# Shaping a minibinder against a bacterial pyridoxamine 5'-phosphate oxidase-like protein

The starting design is a helical, 64-residue minibinder that rests its first and third helices against the target, a bacterial pyridoxamine 5'-phosphate oxidase N-terminal domain-containing protein. All structures and outcomes here come from computation, not from experiment.

Target sequence: MDENIGQKIRALVREQFTCVLATASENRPHCSLMAYATNSSCDEIYLMTLTESRKYKNMCENPAVSLLIDTRRDRLKSDYAGTMALTVSGRFDKIIDDAEKERIRKELSRKHPGLKDFFLNPKLEPVKIIIESYLLLEGPVRAHYKTISEL

Starting design: MSPRKRSYARAVDLAVEIQRGTALERDGKLTDADRRRRERAQREILAVPFVSFDSLILLMNIVQ

Here is the predicted structure of the unmutated complex.
Amino acid sequence: MDENIGQKIRALVREQFTCVLATASENRPHCSLMAYATNSSCDEIYLMTLTESRKYKNMCENPAVSLLIDTRRDRLKSDYAGTMALTVSGRFDKIIDDAEKERIRKELSRKHPGLKDFFLNPKLEPVKIIIESYLLLEGPVRAHYKTISEL
Amino acid sequence: MSPRKRSYARAVDLAVEIQRGTALERDGKLTDADRRRRERAQREILAVPFVSFDSLILLMNIVQ
């Protein structure tokens, strides 16, 4: 049972392309539509942003973040029973190592080839989110909470 | 630099200019000159060749 949920979570994270990122500073939340990528173990989320952006300033002041990944766009309009929504709790971890920044740019470009030339622009900065937990909602009533160590 | 790469670089510059104007507006510091500069950038970014509409939507969100 728990192995099945972990496999569903990893599959969802690998298969979807965009998320909603929630950041906050001084009790004021900010939501952004983001293209993302992940690593092979699905314990990190990679994004690209502008360091002057509100989300980046928020993350520097408060590293606690949440992301929503869901299957709304994959489902036919009247079929909600197969819908999955995944809330990801994690923290911003500022990247210092230039080699790590380059690996993350490559992962983002590989998953989003249409955005490659944006991701290579030096004005944009890669962002790493360390995942702490997942909450998976399946259909109307099923909820599964997993910490990253349980996956 | 290839024409595609120049277009993408220009799209980023215009997106950053638009974001700058939006931040000024949020802070109550947007002058009439800044407003006109942002409006020009909004028109110009739509005319940049080789950049798909979907890519532009994501870029505009990325910079906010």

On binder helix 1, Tyr8, Ala11 and Val12 lie against target Phe118, flanked by salt bridges from binder Arg4 to target Asp117 and binder Asp13 to target Lys123. On helix 3, binder Leu58 meets target Leu33 and Leu115, and binder Ile62 meets target Thr49 and Leu124. Each mutant is built on, and compared with, the best design so far, called the working design.

## 1. p.Gln64Leu

Changing the binder's last residue to leucine is predicted to improve binding. Both residues make the same backbone hydrogen bond with target Arg54, so the local contacts do not explain the gain. Small shifts elsewhere may contribute: binder Val12 reaches target Leu124 and binder Ile62 reaches target Met48. Leu64 joins the working design.

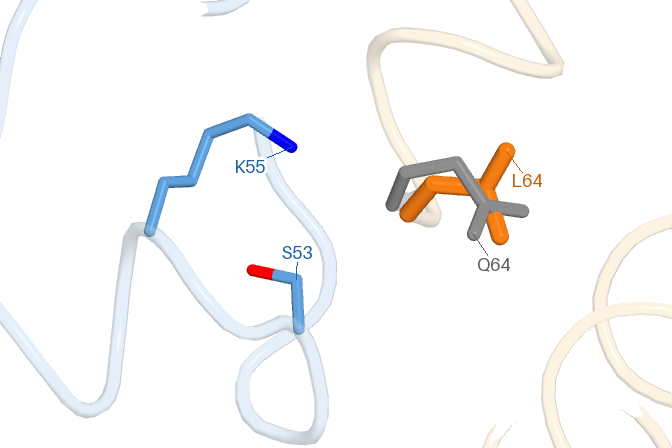
The p.Gln64Leu change, with the old side chain in gray, the new one in orange, and target Ser53 and Lys55 in blue. Only one of the repeated predictions is pictured each time, with dashes for its possible hydrogen bonds; a bond that most other predictions lack is treated as absent in the text.

## 2. p.Ile62Met

Methionine near the end of helix 3 is expected to enhance affinity greatly. Isoleucine packs against target Met48, Thr49 and Leu124; methionine keeps Met48 and trades the others for Phe119, while backbone bonds to target Thr49 and Leu50 persist. Its longer, unbranched side chain probably reaches further into this hydrophobic pocket. The change is kept.

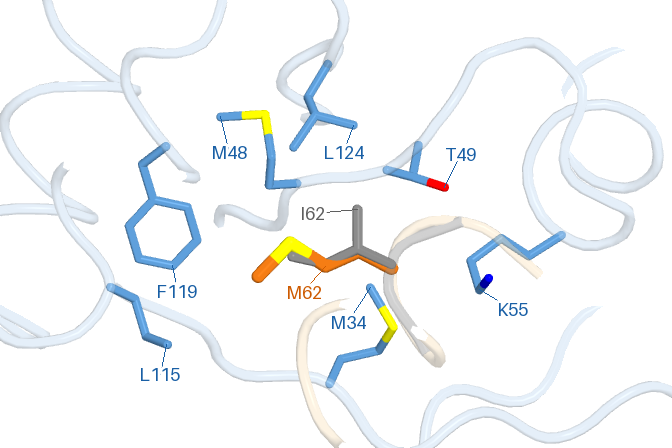
Binder p.Ile62Met among target residues including Met48, Thr49, Phe119 and Leu124.

## 3. p.Asp13Glu

Lengthening this helix 1 acid leaves predicted binding essentially unchanged. Aspartate forms a salt bridge with target Lys123, whereas glutamate only grazes it, suggesting that this particular bridge contributes little. Asp13 stays.

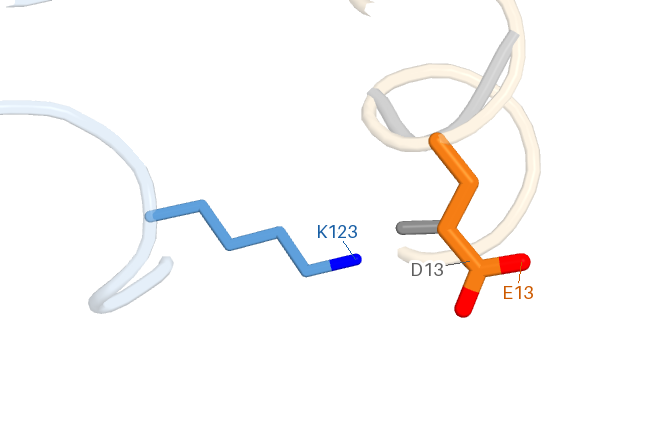
Binder p.Asp13Glu beside target Lys123.

## 4. p.Arg26Pro

Proline late in helix 1 is computed to be neutral. Binder Arg26 sits near the like charge of target Arg54, and proline makes no lasting contact with the target. Any relief of repulsion may be offset by proline's poor fit in helices. The mutant is set aside.

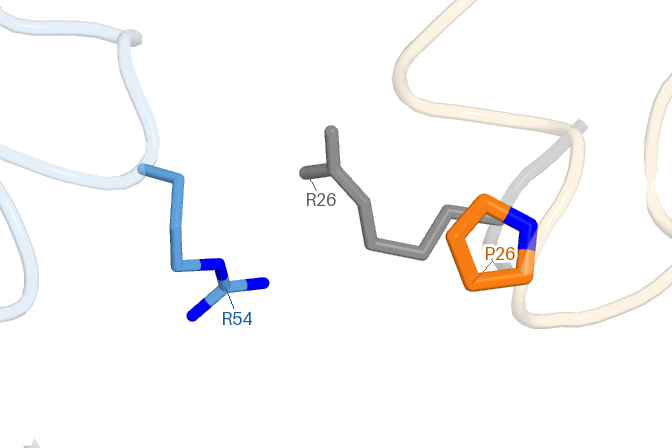
Binder p.Arg26Pro near target Arg54.

## 5. p.Met62Gln

Glutamine at this helix 3 position is predicted to impair binding severely. It gives up packing on target Met48 and Phe119, instead touching Met34 and hydrogen bonding to the backbone of Ala35 and Met48. The binder's terminal backbone bond with target Arg54 also disappears. The new polar bonds apparently cannot repay the cost of burying an amide among hydrophobic residues. Met62 remains.

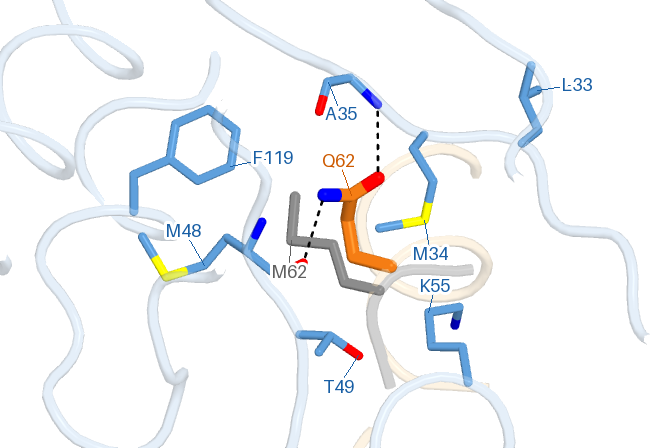
Binder p.Met62Gln with target residues including Met34, Ala35, Met48 and Phe119.

## 6. p.Arg4Ile/p.Val12Phe

Together, these helix 1 changes are expected to reduce affinity. Position 4 now barely reaches the target with either side chain. Binder Val12 packs on target Phe118, Asn121, Lys123 and Leu124, and phenylalanine loses the Phe118 contact. Binder Asp13 also loses its salt bridge, although binder Lys5 gains one with target Asp117. The ring may be too bulky, but the two effects cannot be separated. Neither change is kept.

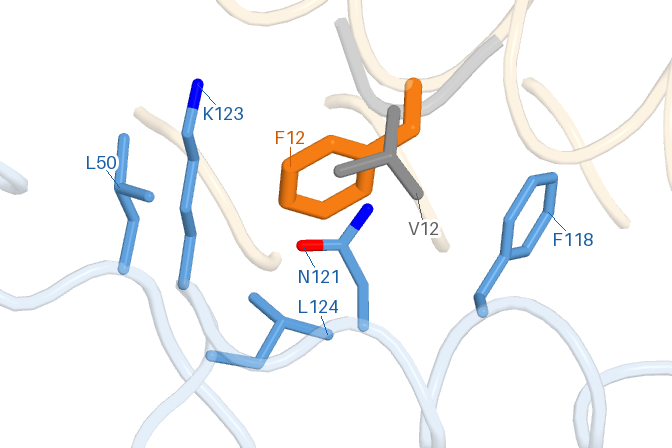
Binder p.Val12Phe with target Leu50, Phe118, Asn121, Lys123 and Leu124.

## 7. p.Ile57Arg

Arginine here on helix 3 is computed to be favorable. Old and new side chains alike only brush target Leu33, and binder Met62 loses its backbone bond to target Thr49, so the contacts offer no explanation. A largely exposed position may simply suit a charged residue better. Arg57 is carried forward.

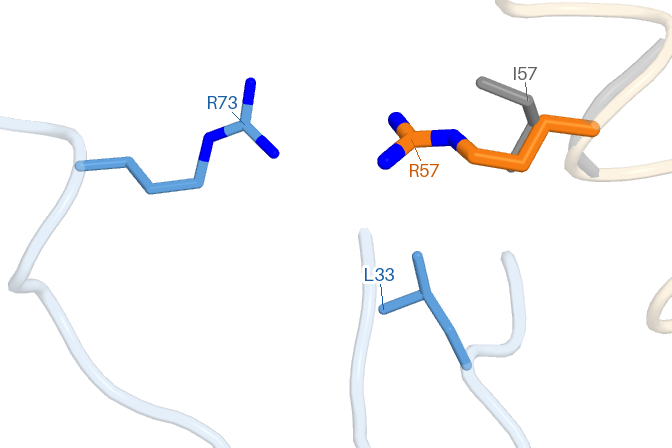
Binder p.Ile57Arg near target Leu33 and Arg73.

## 8. p.Asp54Arg

Reversing this charge on helix 3 has no clear effect on predicted affinity. Binder Asp54 has no persistent partner on the target, and arginine merely skims target Thr18. The position seems too peripheral for its charge to matter, and aspartate stays.

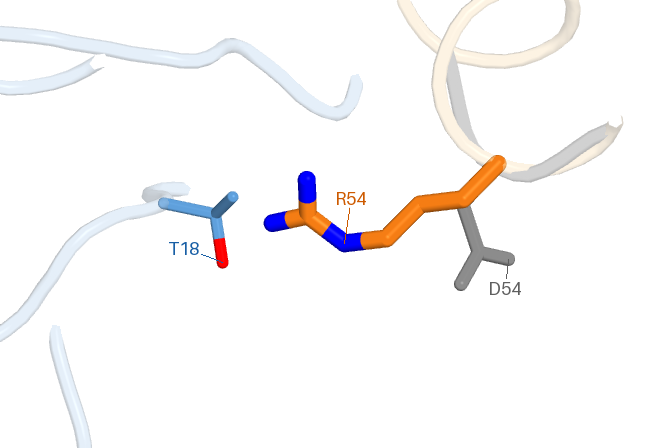
Binder p.Asp54Arg near target Thr18.

## 9. p.Ala9Gln/p.Leu59Met

This pair, on helices 1 and 3, is computed to be strongly unfavorable. Where binder Ala9 hardly touches target Asn121, glutamine packs on it and hydrogen bonds to it and to the target Asp117 backbone. Binder Met59 contacts target Phe118, as leucine does. However, binder Ala11 leaves Phe118, and binder Tyr8 loses a hydrogen bond to the target Gly114 backbone. Helix 1 may be nudged out of its seat, though either change could be responsible. Both are dropped.

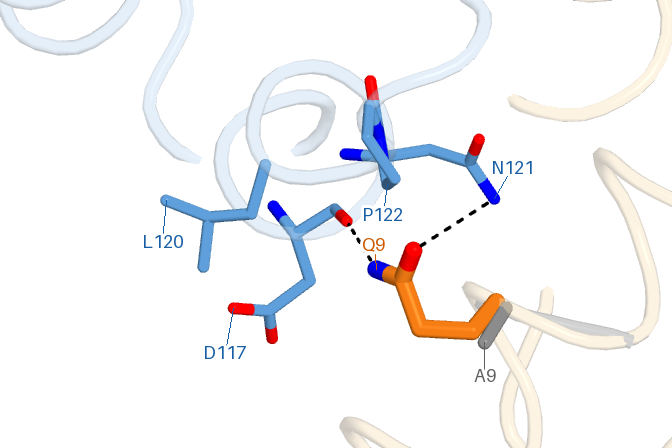
Binder p.Ala9Gln with target Asp117, Leu120, Asn121 and Pro122.

## 10. p.Gln19Asn

With a shorter amide on helix 1, predicted binding stays about the same. Binder Gln19 packs on target Leu50 and Glu52 and hydrogen bonds to the Glu52 backbone; asparagine retains only Leu50. The contacts with Glu52 therefore look dispensable. The working design keeps glutamine.

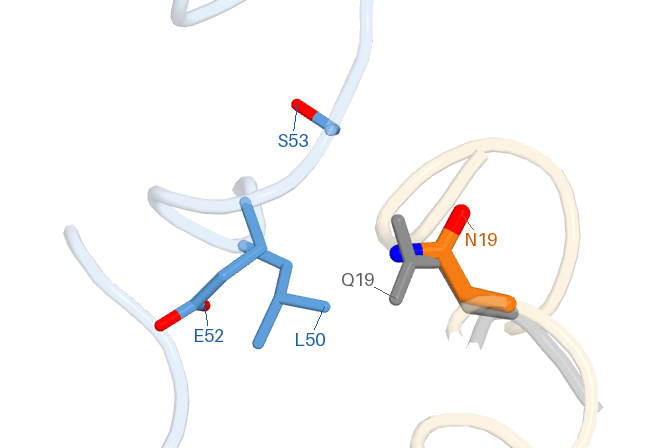
Binder p.Gln19Asn with target Leu50, Glu52 and Ser53.

## 11. p.Arg26His/p.Asn61Gly

These changes, on helices 1 and 3, are predicted to improve binding. Binder Arg26 lies near the positive charges of target Arg54 and Lys57, whereas the mostly uncharged histidine packs on Arg54. Binder Gly61 gives up asparagine's packing on target Leu33 but keeps the backbone bond to target Lys55. Meanwhile, binder Leu58 gains target Thr18 and Ala35, perhaps because glycine lets helix 3 settle closer. Neither change can be credited alone, and both enter the working design.

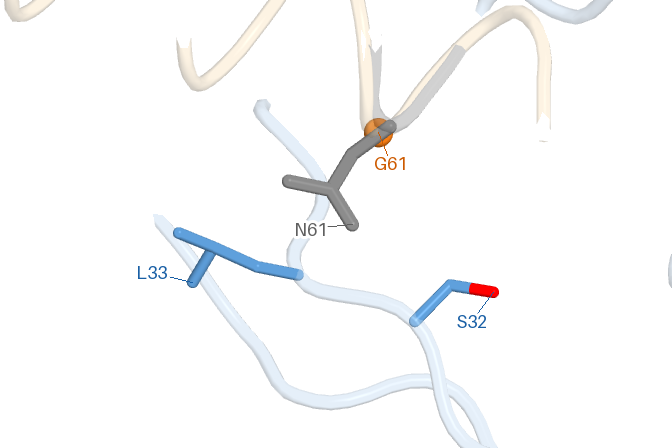
Binder p.Asn61Gly beside target Ser32 and Leu33.

## 12. p.Gly61Ala

Adding a methyl group at this helix 3 position is expected to reduce affinity. The backbone bond to target Lys55 survives, but binder Leu58 loses target Thr18, Leu33 and Ala35. Leu58 also lacks the Thr18 and Ala35 contacts with asparagine at 61, so even a small side chain seems to hold the helix off the target's strands. Glycine stays.

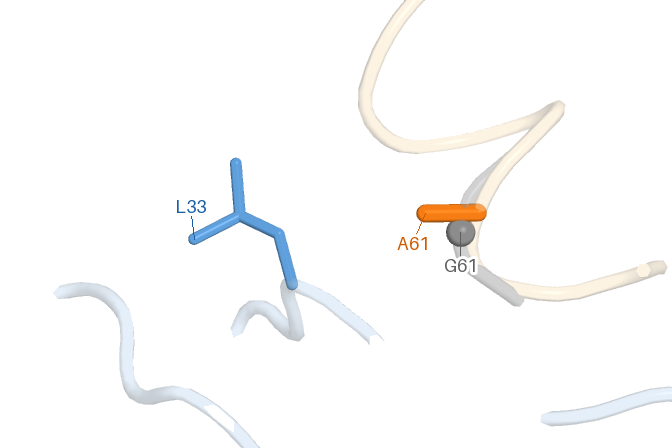
Binder p.Gly61Ala beside target Leu33.

## 13. p.Leu58Lys

Lysine in the middle of helix 3 is computed to be unfavorable. Leucine packs on target Thr18, Leu33, Ala35 and Leu115, while lysine keeps only Leu115. A slender, charged side chain is probably a poor match for this largely nonpolar patch. Leu58 is retained.

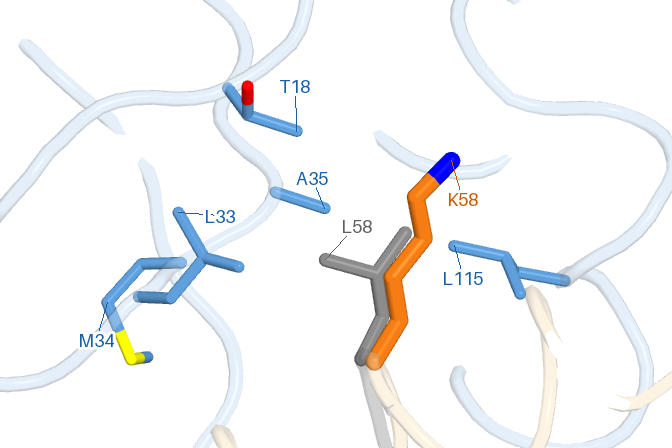
Binder p.Leu58Lys with target Thr18, Leu33, Met34, Ala35 and Leu115.

## 14. p.Leu64Phe

An aromatic residue at the C-terminus is predicted to impair binding. The backbone bond with target Arg54 is unchanged, and binder Leu58 loses target Thr18. The ring might disturb the seating of helix 3, but the contacts at position 64 do not show why leucine outperforms both phenylalanine and glutamine. Leucine stays.

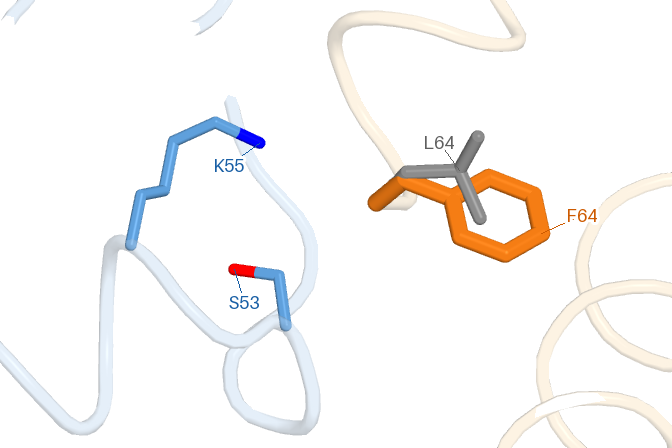
Binder p.Leu64Phe near target Ser53 and Lys55.

## 15. p.Met62Leu

Predicted binding is impaired when leucine takes this helix 3 position. Methionine now packs on target Met48, Phe118 and Phe119. Leucine keeps Met48 but, like isoleucine, touches Leu124 and misses the aromatic rings; added backbone bonds to target Thr49 and Lys55 do not compensate. Taken with the glutamine mutant, this suggests that the pocket needs both reach and hydrophobicity. Met62 is kept.

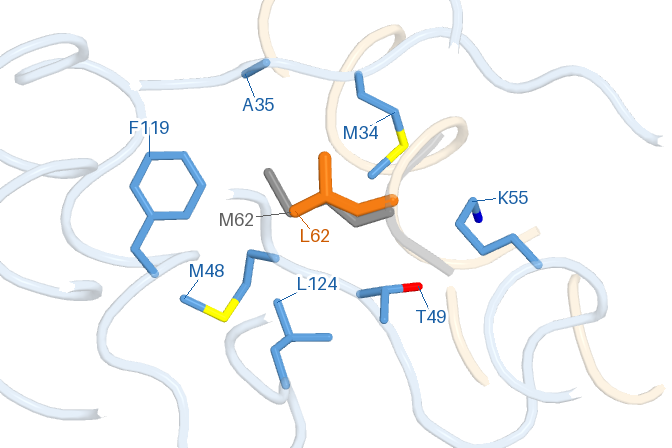
Binder p.Met62Leu among target residues including Met48, Thr49, Phe119 and Leu124.

## 16. p.Lys5Ala/p.Leu58Val

Shortening these side chains on helices 1 and 3 is expected to reduce affinity. Binder Lys5 packs on target Asp117, which alanine scarcely reaches. Binder Val58 keeps target Leu115 but loses Thr18, Leu33 and Ala35, just as lysine does. Valine is plausibly too short to span the patch, although the change at position 5 may share the cost. The working design is unaltered.

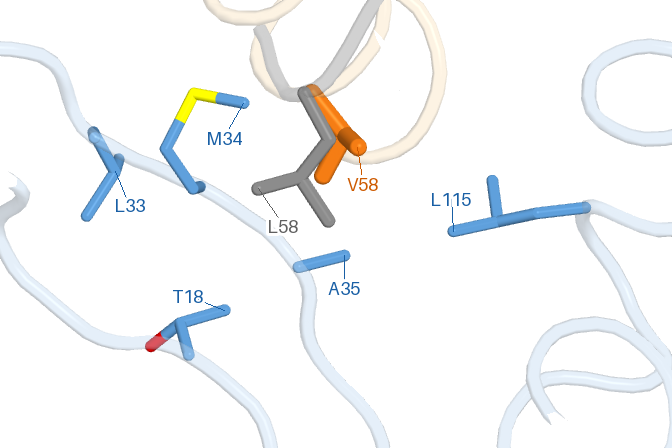
Binder p.Leu58Val with target Thr18, Leu33, Met34, Ala35 and Leu115.

## 17. p.Ser55Tyr/p.Leu58Gln

This double change on helix 3 is computed to be highly unfavorable. Binder Ser55 lies only lightly against target Gly114, Leu115 and Phe118, and tyrosine packs on Gly114 and Leu115. Binder Gln58 keeps only target Leu115, repeating the losses seen with lysine and valine. Lost packing and crowding by tyrosine could both contribute, and neither change is adopted.

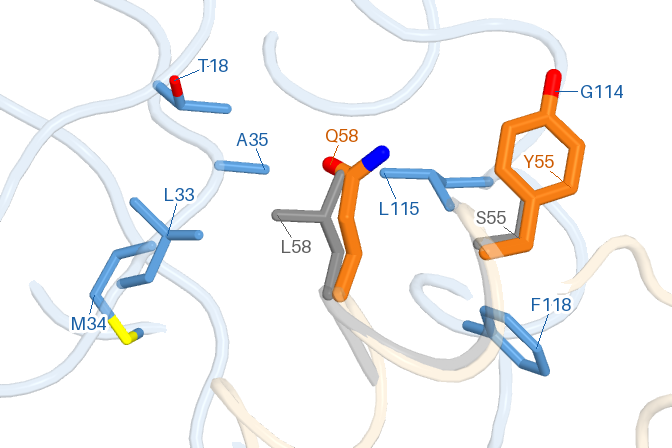
Binder p.Ser55Tyr/p.Leu58Gln with target residues including Thr18, Leu33, Ala35, Gly114, Leu115 and Phe118.

## The final design

The best design overall is mutant 11, which carries p.Arg26His/p.Ile57Arg/p.Asn61Gly/p.Ile62Met/p.Gln64Leu. It is predicted to bind far better than the starting design, and its interface is modelled with confidence.

Final design: MSPRKRSYARAVDLAVEIQRGTALEHDGKLTDADRRRRERAQREILAVPFVSFDSLRLLMGMVL

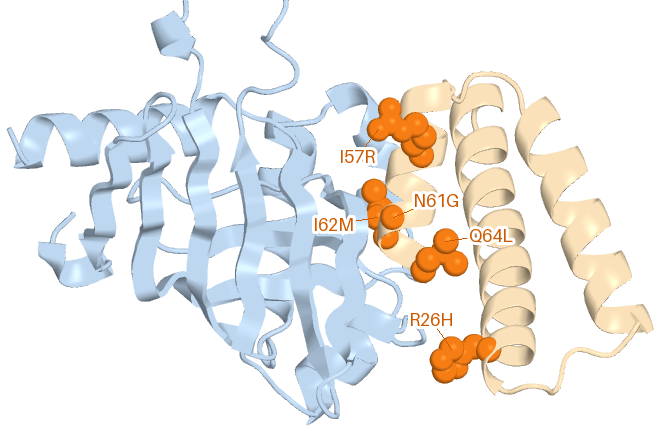
The final complex, with the target in pale blue, the binder in pale orange, and side chains that differ from the start as orange spheres.

## What this target wants from a binder

The predictions favor close hydrophobic packing by helix 3. Binder position 62 does best with methionine, long and flexible enough to reach target Met48, Phe118 and Phe119. Position 58 does best with leucine, spanning target Thr18, Leu33, Ala35 and Leu115, and glycine at 61 appears to leave room for that fit. Binder Tyr8, Ala11, Val12, Val51 and Leu59 complete the packing around target Phe118, though none is tested alone.

At the edges, the predictions favor leucine at binder position 64 and arginine at 57, for reasons the contacts leave open, and histidine at 26 in combination with Gly61. They are indifferent to the changes tried at 13, 19 and 54.

They disfavor polar or branched residues at binder position 62, a charge at 58, even a methyl group at 61, and phenylalanine at 64. Shorter or polar residues at 58 and larger ones at 9, 12 and 55 also fare poorly, though only in paired changes. Above all, the predictions weigh against giving up hydrophobic packing to gain hydrogen bonds.